# Redesigning a minibinder against a CT398-like coiled-coil hairpin

Picture a long, helical stretch of protein surface, rich in glutamates, with leucines, methionines and a few lysines among them. This is the face our binder covers on a CT398-like coiled coil hairpin domain-containing protein from Chloroflexota. The binder is an 82-residue miniprotein that lays two helices against it.

Here is the target sequence, possibly one domain of the protein: MSATLGLFRLQQVDRQIDRVRSQLDTIQKTLENDSELKQALHKAETTQKENHHALHEMKNAEAEVQAQKIKIEQTESSLYSGNVKNPKELQDLQMESASLKKHLVTLEERELEAMMKAESASAEYESAKTALELLQAKRGNEHKKLIEDKESLTKQLESLADEREASLAPIEVSLLQSYEELRKIKRGVAVSEIEDNACALCGTDINAAAQQNARKQIVYCPSCGRILFAR

And here is our starting binder: DDISRRLDRIAKRIRAVIKQIYAPIRRLRRAAADDDDDDDDEEAEALQAEIDRLREQLKELFEELVEARRRRREAAIRSARS

Predicted starting complex, target first:
């Protein structure tokens, strides 16, 4: 309900992202003394990102086609309904339907291109992943476990990045900027829940007026400067 | 192997459907640009229905391809681990 709830939820996602990135860094340092393996890992990671992007763009293009078809159906429903009698209004509806149908062809062509790019990106990813996993088999079980962990964490990071983008939509830009600045200063924890009438992160007592205000507007902890979240 | 042959067949069908769908798209685009001959709504409806059918077929083929590639990868990994 409040802007701080949105920031609290965003912080939960950002903390998971931070944990995953730290784990990936540790794995990368362990693997760094094998240049052939590093090349294969990089190729698999690059193609995975490109595949994820291409699939996302394909889904977006599909959604645009479906939305346009709904518009056409709605316009034609009005045109066919018999409820619009004015000759000018009927002509306007006919012209709108024709215009929407012209644009639908463009959107359908864009969707086809996005599907072609997604097919190509998927093929490149599967080829790179297969090559990586065959190389892992040669390198033995220790590297195999590390590579599997890296792959799983990379996929998790992509999912968290998508979740973060969705979490940003309801957040005002100036508030987001304040959150990002605090996050840098406070080791990734910019928002503190009020627990037992105190800031959960630093322990400072929060008076009743500040707790009530935190439900309605942005309130900062007077001691540590973190954004306070009530409940 | 059988999975690789299946993948090749699905990929060829996808390319064939892609070639098939361009023709009705281009015909609709030309019909939309030609203001004089838009009395033939039956032809435009038929072309759109053909596009809709081919789009659905393409979507199904893509889903099959993604799944078949996943299965091939799992089989290759299983073989390399044994």

All the structures and binding effects we discuss are computed, and none is measured. Each round makes its swaps on the incumbent, the best design so far.

## Round 1: isoleucine 51 to lysine, isoleucine 77 to tyrosine

We begin on the binder's second helix, where Ile51 grazes the target's Glu108 and Ile77 rests against its Glu133.

With these swaps in place, predicted binding is weaker than for the incumbent. The variant has no reliable placement on the target, so we cannot read new contacts or blame either swap. We keep the starting design.

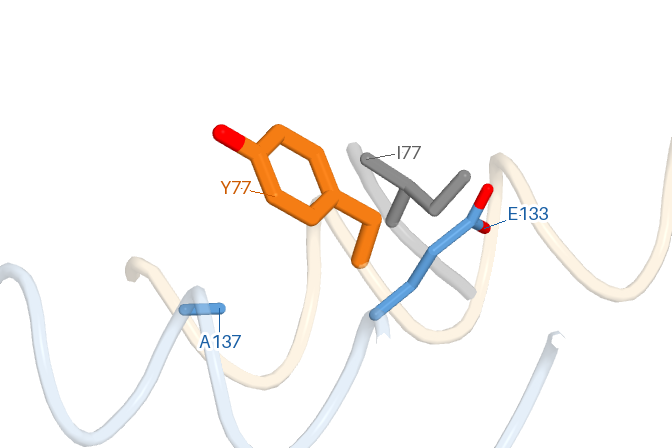
Isoleucine 77 to tyrosine near target Glu133 and Ala137, with the old side chain gray, the new one orange and target residues blue. Dashes in these pictures mark polar contacts in a single prediction; the text follows the consensus of the predictions, so the two can differ.

## Round 2: arginine 29 to leucine

On the binder's first helix, Arg29 forms a salt bridge with the target's Glu109.

What this swap produces, in the prediction, is tighter binding. Leu29 settles against the target's Val105, while binder Ile18 loses touch with target Leu112. Perhaps covering a nonpolar valine repays the lost bridge, since water competes for exposed charges. Leu29 carries forward.

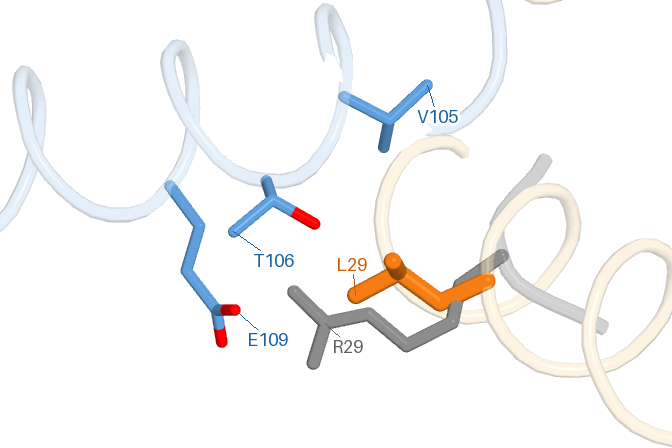
Arginine 29 to leucine, with target Val105, Thr106 and Glu109.

## Round 3: alanine 80 to isoleucine

Near the end of the second helix, the binder's Ala80 only just reaches the target's Leu134.

The isoleucine form of the binder is predicted to grip the target more tightly. Ile80 meets both Leu134 and Ala137 of the target, so the larger side chain probably covers a hydrophobic patch that alanine leaves open. It joins the incumbent.

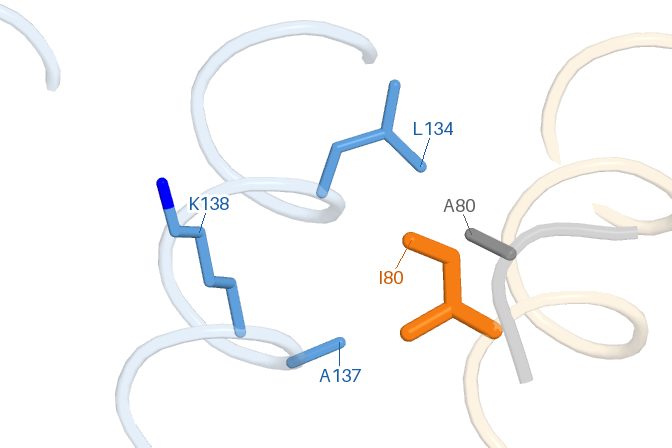
Alanine 80 to isoleucine, with target Leu134, Ala137 and Lys138.

## Round 4: arginine 55 to tyrosine, phenylalanine 62 to valine

The binder's Arg55 pairs with the target's Glu111, though it also lies near the like-charged Lys69. Binder Phe62 leans on target Glu119.

When these swaps are applied, contact with the target should weaken sharply. No dependable complex emerges. We remove a charge partner and shrink a large ring at once, and either could be responsible. The incumbent stands.

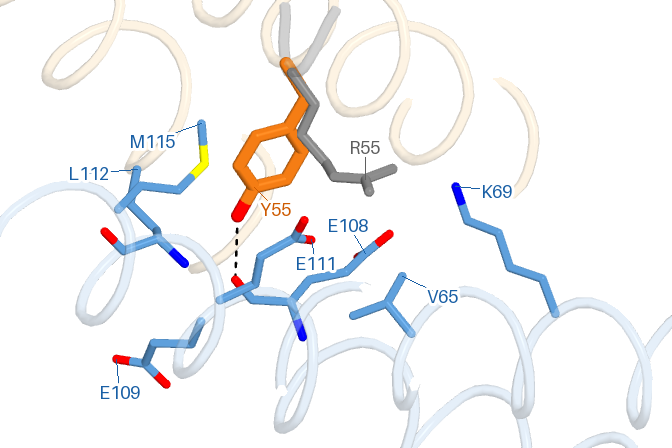
Arginine 55 to tyrosine, with target residues including Lys69, Glu108 and Glu111.

## Round 5: arginine 69 to lysine, arginine 70 to lysine

The binder's Arg69 bridges to the target's Glu119 and lies against Ala123 and Glu126. Its neighbor Arg70 merely brushes Glu126.

With both lysines, the binder likely ranks far below the incumbent, and its position on the target becomes uncertain. Notice that the charge is unchanged. Arginine's flat, hydrogen-bonding tip may be what matters, presumably at the more engaged position 69, though the pair cannot establish that. Both arginines stay.

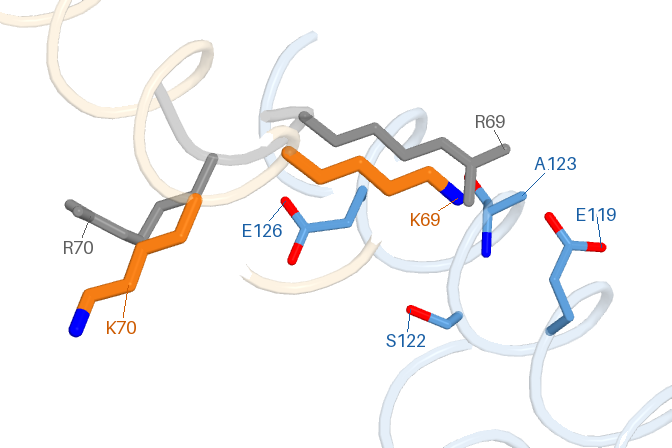
Arginines 69 and 70 to lysine, with target Glu119, Ser122, Ala123 and Glu126.

## Round 6: isoleucine 18 to methionine, arginine 70 to tyrosine

On the first helix, binder Ile18 sits against the target's Met116. On the second, Arg70 has its glancing contact with target Glu126.

According to the prediction, this variant binds the target worse than the incumbent. Met18 still touches Met116, and Tyr70 finds no lasting partner. Losing a positive charge near an acidic surface might hurt, but the contacts offer no clear explanation. We keep neither swap.

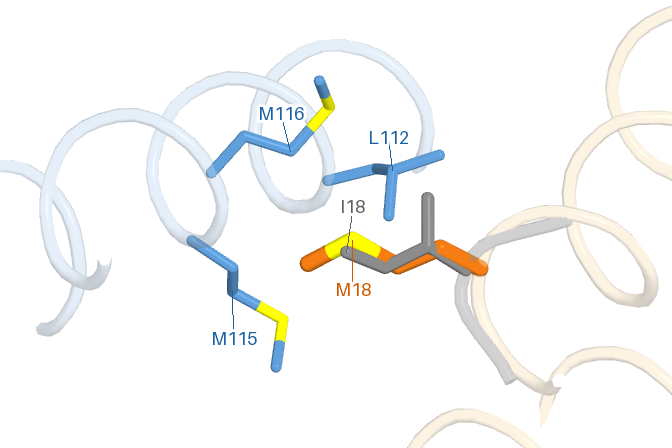
Isoleucine 18 to methionine, with target Leu112, Met115 and Met116.

## Round 7: arginine 73 to phenylalanine

The binder's Arg73 makes salt bridges to the target's Glu126 and Glu133 while lying along Lys129 and Thr130.

With phenylalanine in place, predicted binding is much weaker than for the incumbent, and the model cannot settle on a complex. This is a lone swap, so the loss belongs to position 73. A neutral ring presumably cannot replace a charge held between glutamates. Arg73 remains.

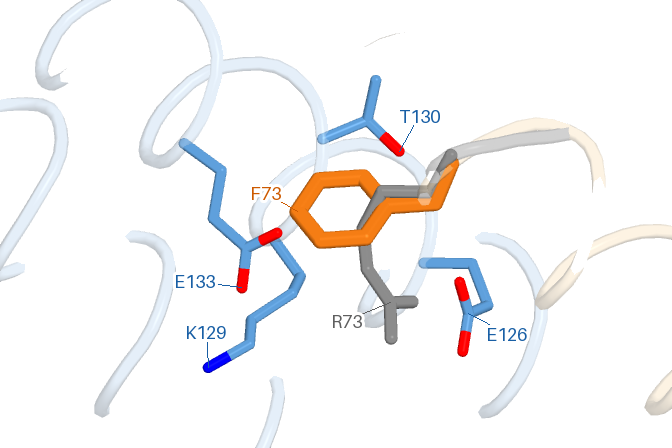
Arginine 73 to phenylalanine, overlaid on the incumbent's pose, with target Glu126, Lys129, Thr130 and Glu133.

## Round 8: leucine 58 to alanine, alanine 76 to leucine

Binder Leu58 rests on the target's Met115, and binder Ala76 scarcely touches its Leu134.

What this pair produces is tighter predicted binding. Ala58 still reaches Met115, and Leu76 now packs against Leu134. Elsewhere, binder Arg15 gains a bridge to target Glu119, Ile18 regains target Leu112, and Phe62 meets target Met58. The smaller residue may let the helices settle, or the larger may improve hydrophobic cover. We cannot divide the credit, and both carry forward.

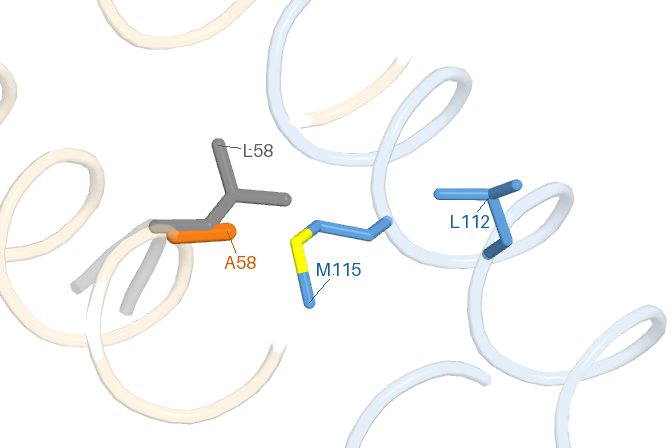
Leucine 58 to alanine, with target Leu112 and Met115.

## Round 9: arginine 69 to lysine, arginine 73 to lysine

Together, the binder's Arg69 and Arg73 form bridges to the target's Glu119, Glu126 and Glu133. Arg73 also sits close to the target's positive Lys129.

The double-lysine form is predicted to grip the target far less tightly, with no trustworthy bound arrangement. As in round 5, preserving charge is not enough, which suggests that arginine's reach and shape matter. Both rounds include Lys69, however, so we cannot judge Lys73 separately. The incumbent holds.

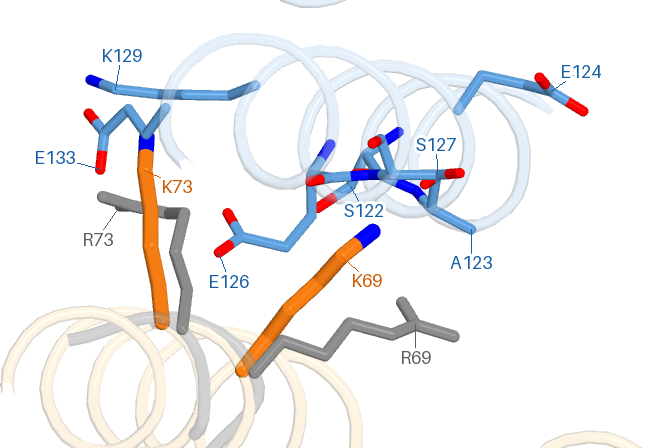
Arginines 69 and 73 to lysine, overlaid on the incumbent's pose, with target residues including Ala123, Glu126, Lys129 and Glu133.

## Round 10: isoleucine 51 to phenylalanine

We return to binder Ile51, which lightly touches the target's Glu108.

When this swap is applied, contact with the target should weaken. Phe51 does press against Glu108, but binder Arg15 loses its bridge to target Glu119. A ring probably gains little beside a carboxylate, and its bulk may shift the binder. We retain Ile51.

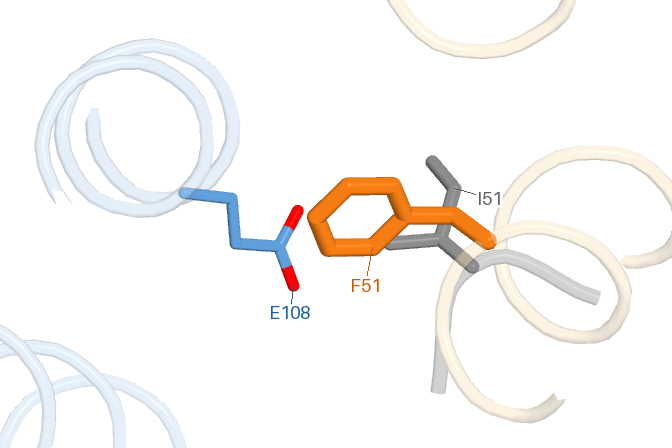
Isoleucine 51 to phenylalanine, with target Glu108.

## Round 11: phenylalanine 62 to proline, arginine 73 to valine

Binder Phe62 now nestles among the target's Leu55, Met58, Ala118, Glu119 and Ser122. Arg73 still spans target Glu126 and Glu133.

With these swaps, the binder likely ranks far below the incumbent. No credible pose appears. Proline removes the ring and tends to disrupt a helix, while valine cannot form salt bridges, so either could do the damage. We discard both.

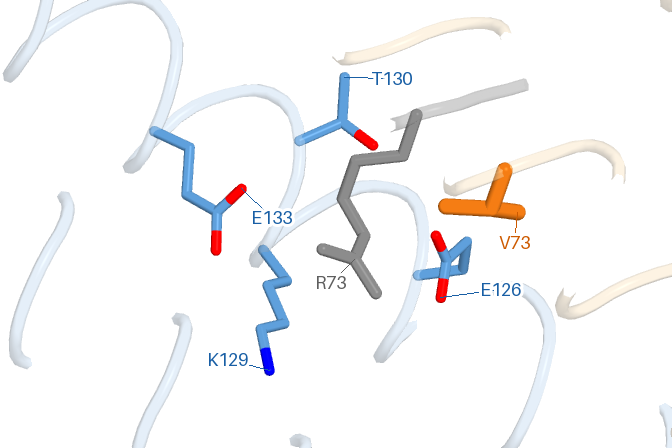
Arginine 73 to valine, overlaid on the incumbent's pose, with target Glu126, Lys129, Thr130 and Glu133.

## Round 12: isoleucine 18 to phenylalanine, leucine 29 to arginine

On the first helix, binder Ile18 touches the target's Leu112 and Met116, and Leu29 covers its Val105.

According to the prediction, this variant binds the target far better than the incumbent. Phe18 spreads across target Leu112, Met115, Met116 and Glu119, and Arg29 restores the original bridge to Glu109. Methionines are flexible and pack well around aromatic rings. Since leucine outranked arginine in round 2, Phe18 is the likelier source of the gain, but it is never tested alone. Both swaps enter the incumbent.

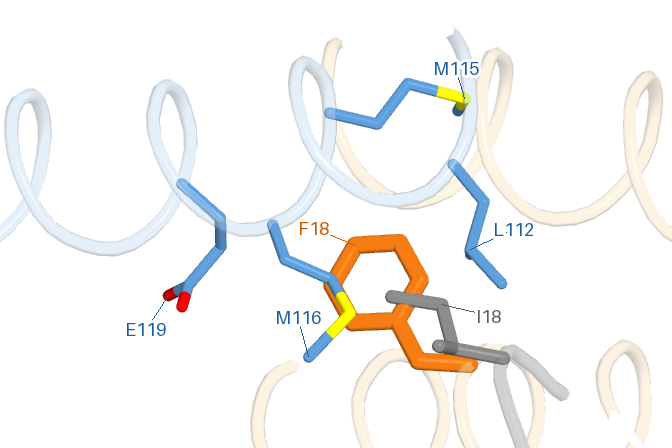
Isoleucine 18 to phenylalanine, with target Leu112, Met115, Met116 and Glu119.

## Round 13: phenylalanine 62 to asparagine, arginine 73 to aspartate

The binder's Phe62 occupies its site by the target's Leu55 and Met58, and Arg73 pairs with target Glu126 and Glu133.

With these swaps in place, predicted binding is much weaker than for the incumbent. The complex is too uncertain to inspect. Asparagine offers a small polar group to a largely nonpolar site, and aspartate would put negative charge between glutamates. Both are plausible causes, and neither is kept.

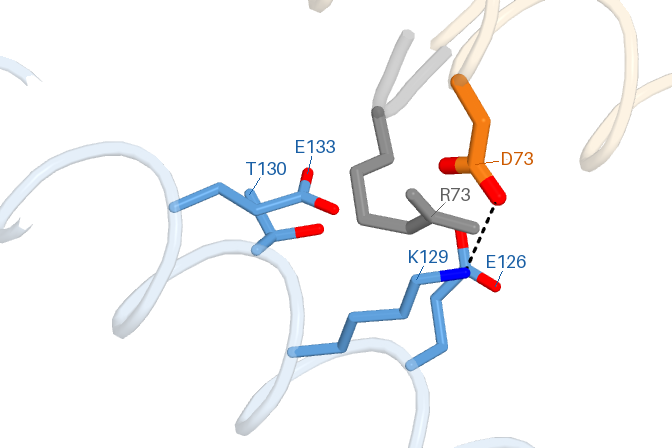
Arginine 73 to aspartate, with target Glu126, Lys129, Thr130 and Glu133.

## Round 14: arginine 73 to phenylalanine, leucine 76 to aspartate

Here binder Arg73 has the same glutamate partners, and Leu76 lies against the target's Leu134.

What these swaps produce is far weaker predicted binding. Phe73 rests on target Lys129 without the salt bridges, and Asp76 makes no consistent contact. Binder Phe62 also loses target Ser122, and Ile77 loses Leu134. Given round 7, Phe73 could suffice to explain this, although a charge beside Leu134 probably does not help. The incumbent stays.

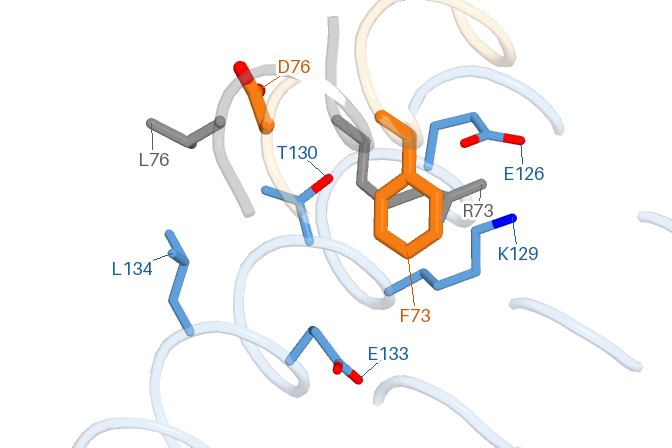
Arginine 73 to phenylalanine and leucine 76 to aspartate, with target Glu126, Lys129, Thr130, Glu133 and Leu134.

## Round 15: arginine 70 to histidine, arginine 73 to tryptophan

Binder Arg70 skims the target's Glu126, while Arg73 bridges that same glutamate and Glu133.

This form of the binder is predicted to grip the target less tightly. His70 holds no steady contact, and Trp73 lies against target Lys129 and Glu133. Binder Arg69 gains a hydrogen bond to target Ser122 and Ile80 reaches Ala137, but Phe62, Leu65 and Ile77 each give up contact. Tryptophan's broad face may partly offset the missing bridges, though the paired swap leaves that uncertain. We keep the incumbent.

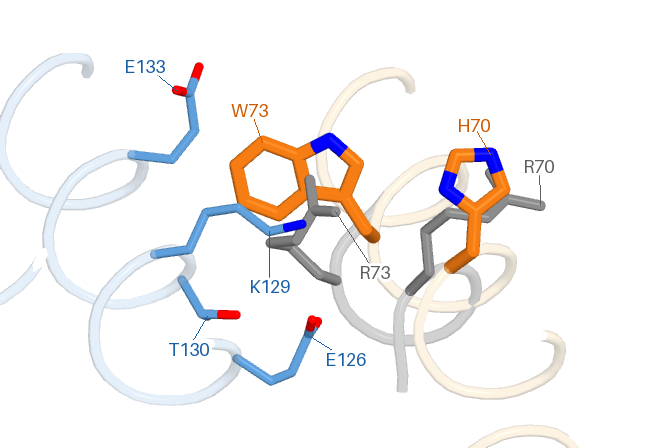
Arginine 73 to tryptophan and arginine 70 to histidine, with target Glu126, Lys129, Thr130 and Glu133.

## The resulting design

Our best design comes from round 12. It differs from the start by Phe18, Ala58, Leu76 and Ile80, with position 29 back at arginine. Its modelled interface is confident, and its predicted binding is far better than the starting binder's.

Its sequence is: DDISRRLDRIAKRIRAVFKQIYAPIRRLRRAAADDDDDDDDEEAEALQAEIDRLREQAKELFEELVEARRRRREALIRSIRS

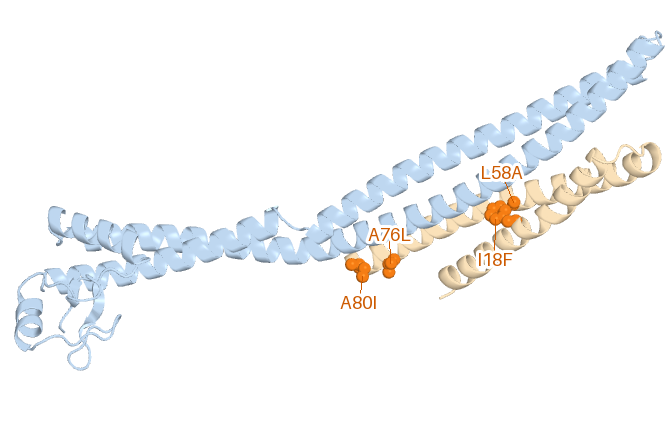
The whole final complex, with the target pale blue, the binder pale orange and side chains that differ from the start as orange spheres.

## What this target wants

So what do the predictions favor? First, hydrophobic side chains on the target's nonpolar patches: binder Phe18 over Leu112, Met115 and Met116, Phe62 beside Leu55 and Met58, and Leu76 and Ile80 against Leu134. Of these, only Ile80 shows its benefit in isolation. A small alanine is accommodated at binder position 58.

Second, they favor arginines facing the target's glutamates. The clearest case is binder Arg73 between Glu126 and Glu133, with less direct support for Arg69 at Glu119 and Arg55 at Glu111. Position 29 is more accommodating, with leucine on target Val105 or arginine at Glu109 each appearing in an improved design.

Finally, the predictions argue against an aromatic ring at binder position 51 or 73. With the caution due to paired swaps, they also discourage shrinking Phe62, putting aspartate at 73 or 76, and assuming that lysine can stand in for arginine.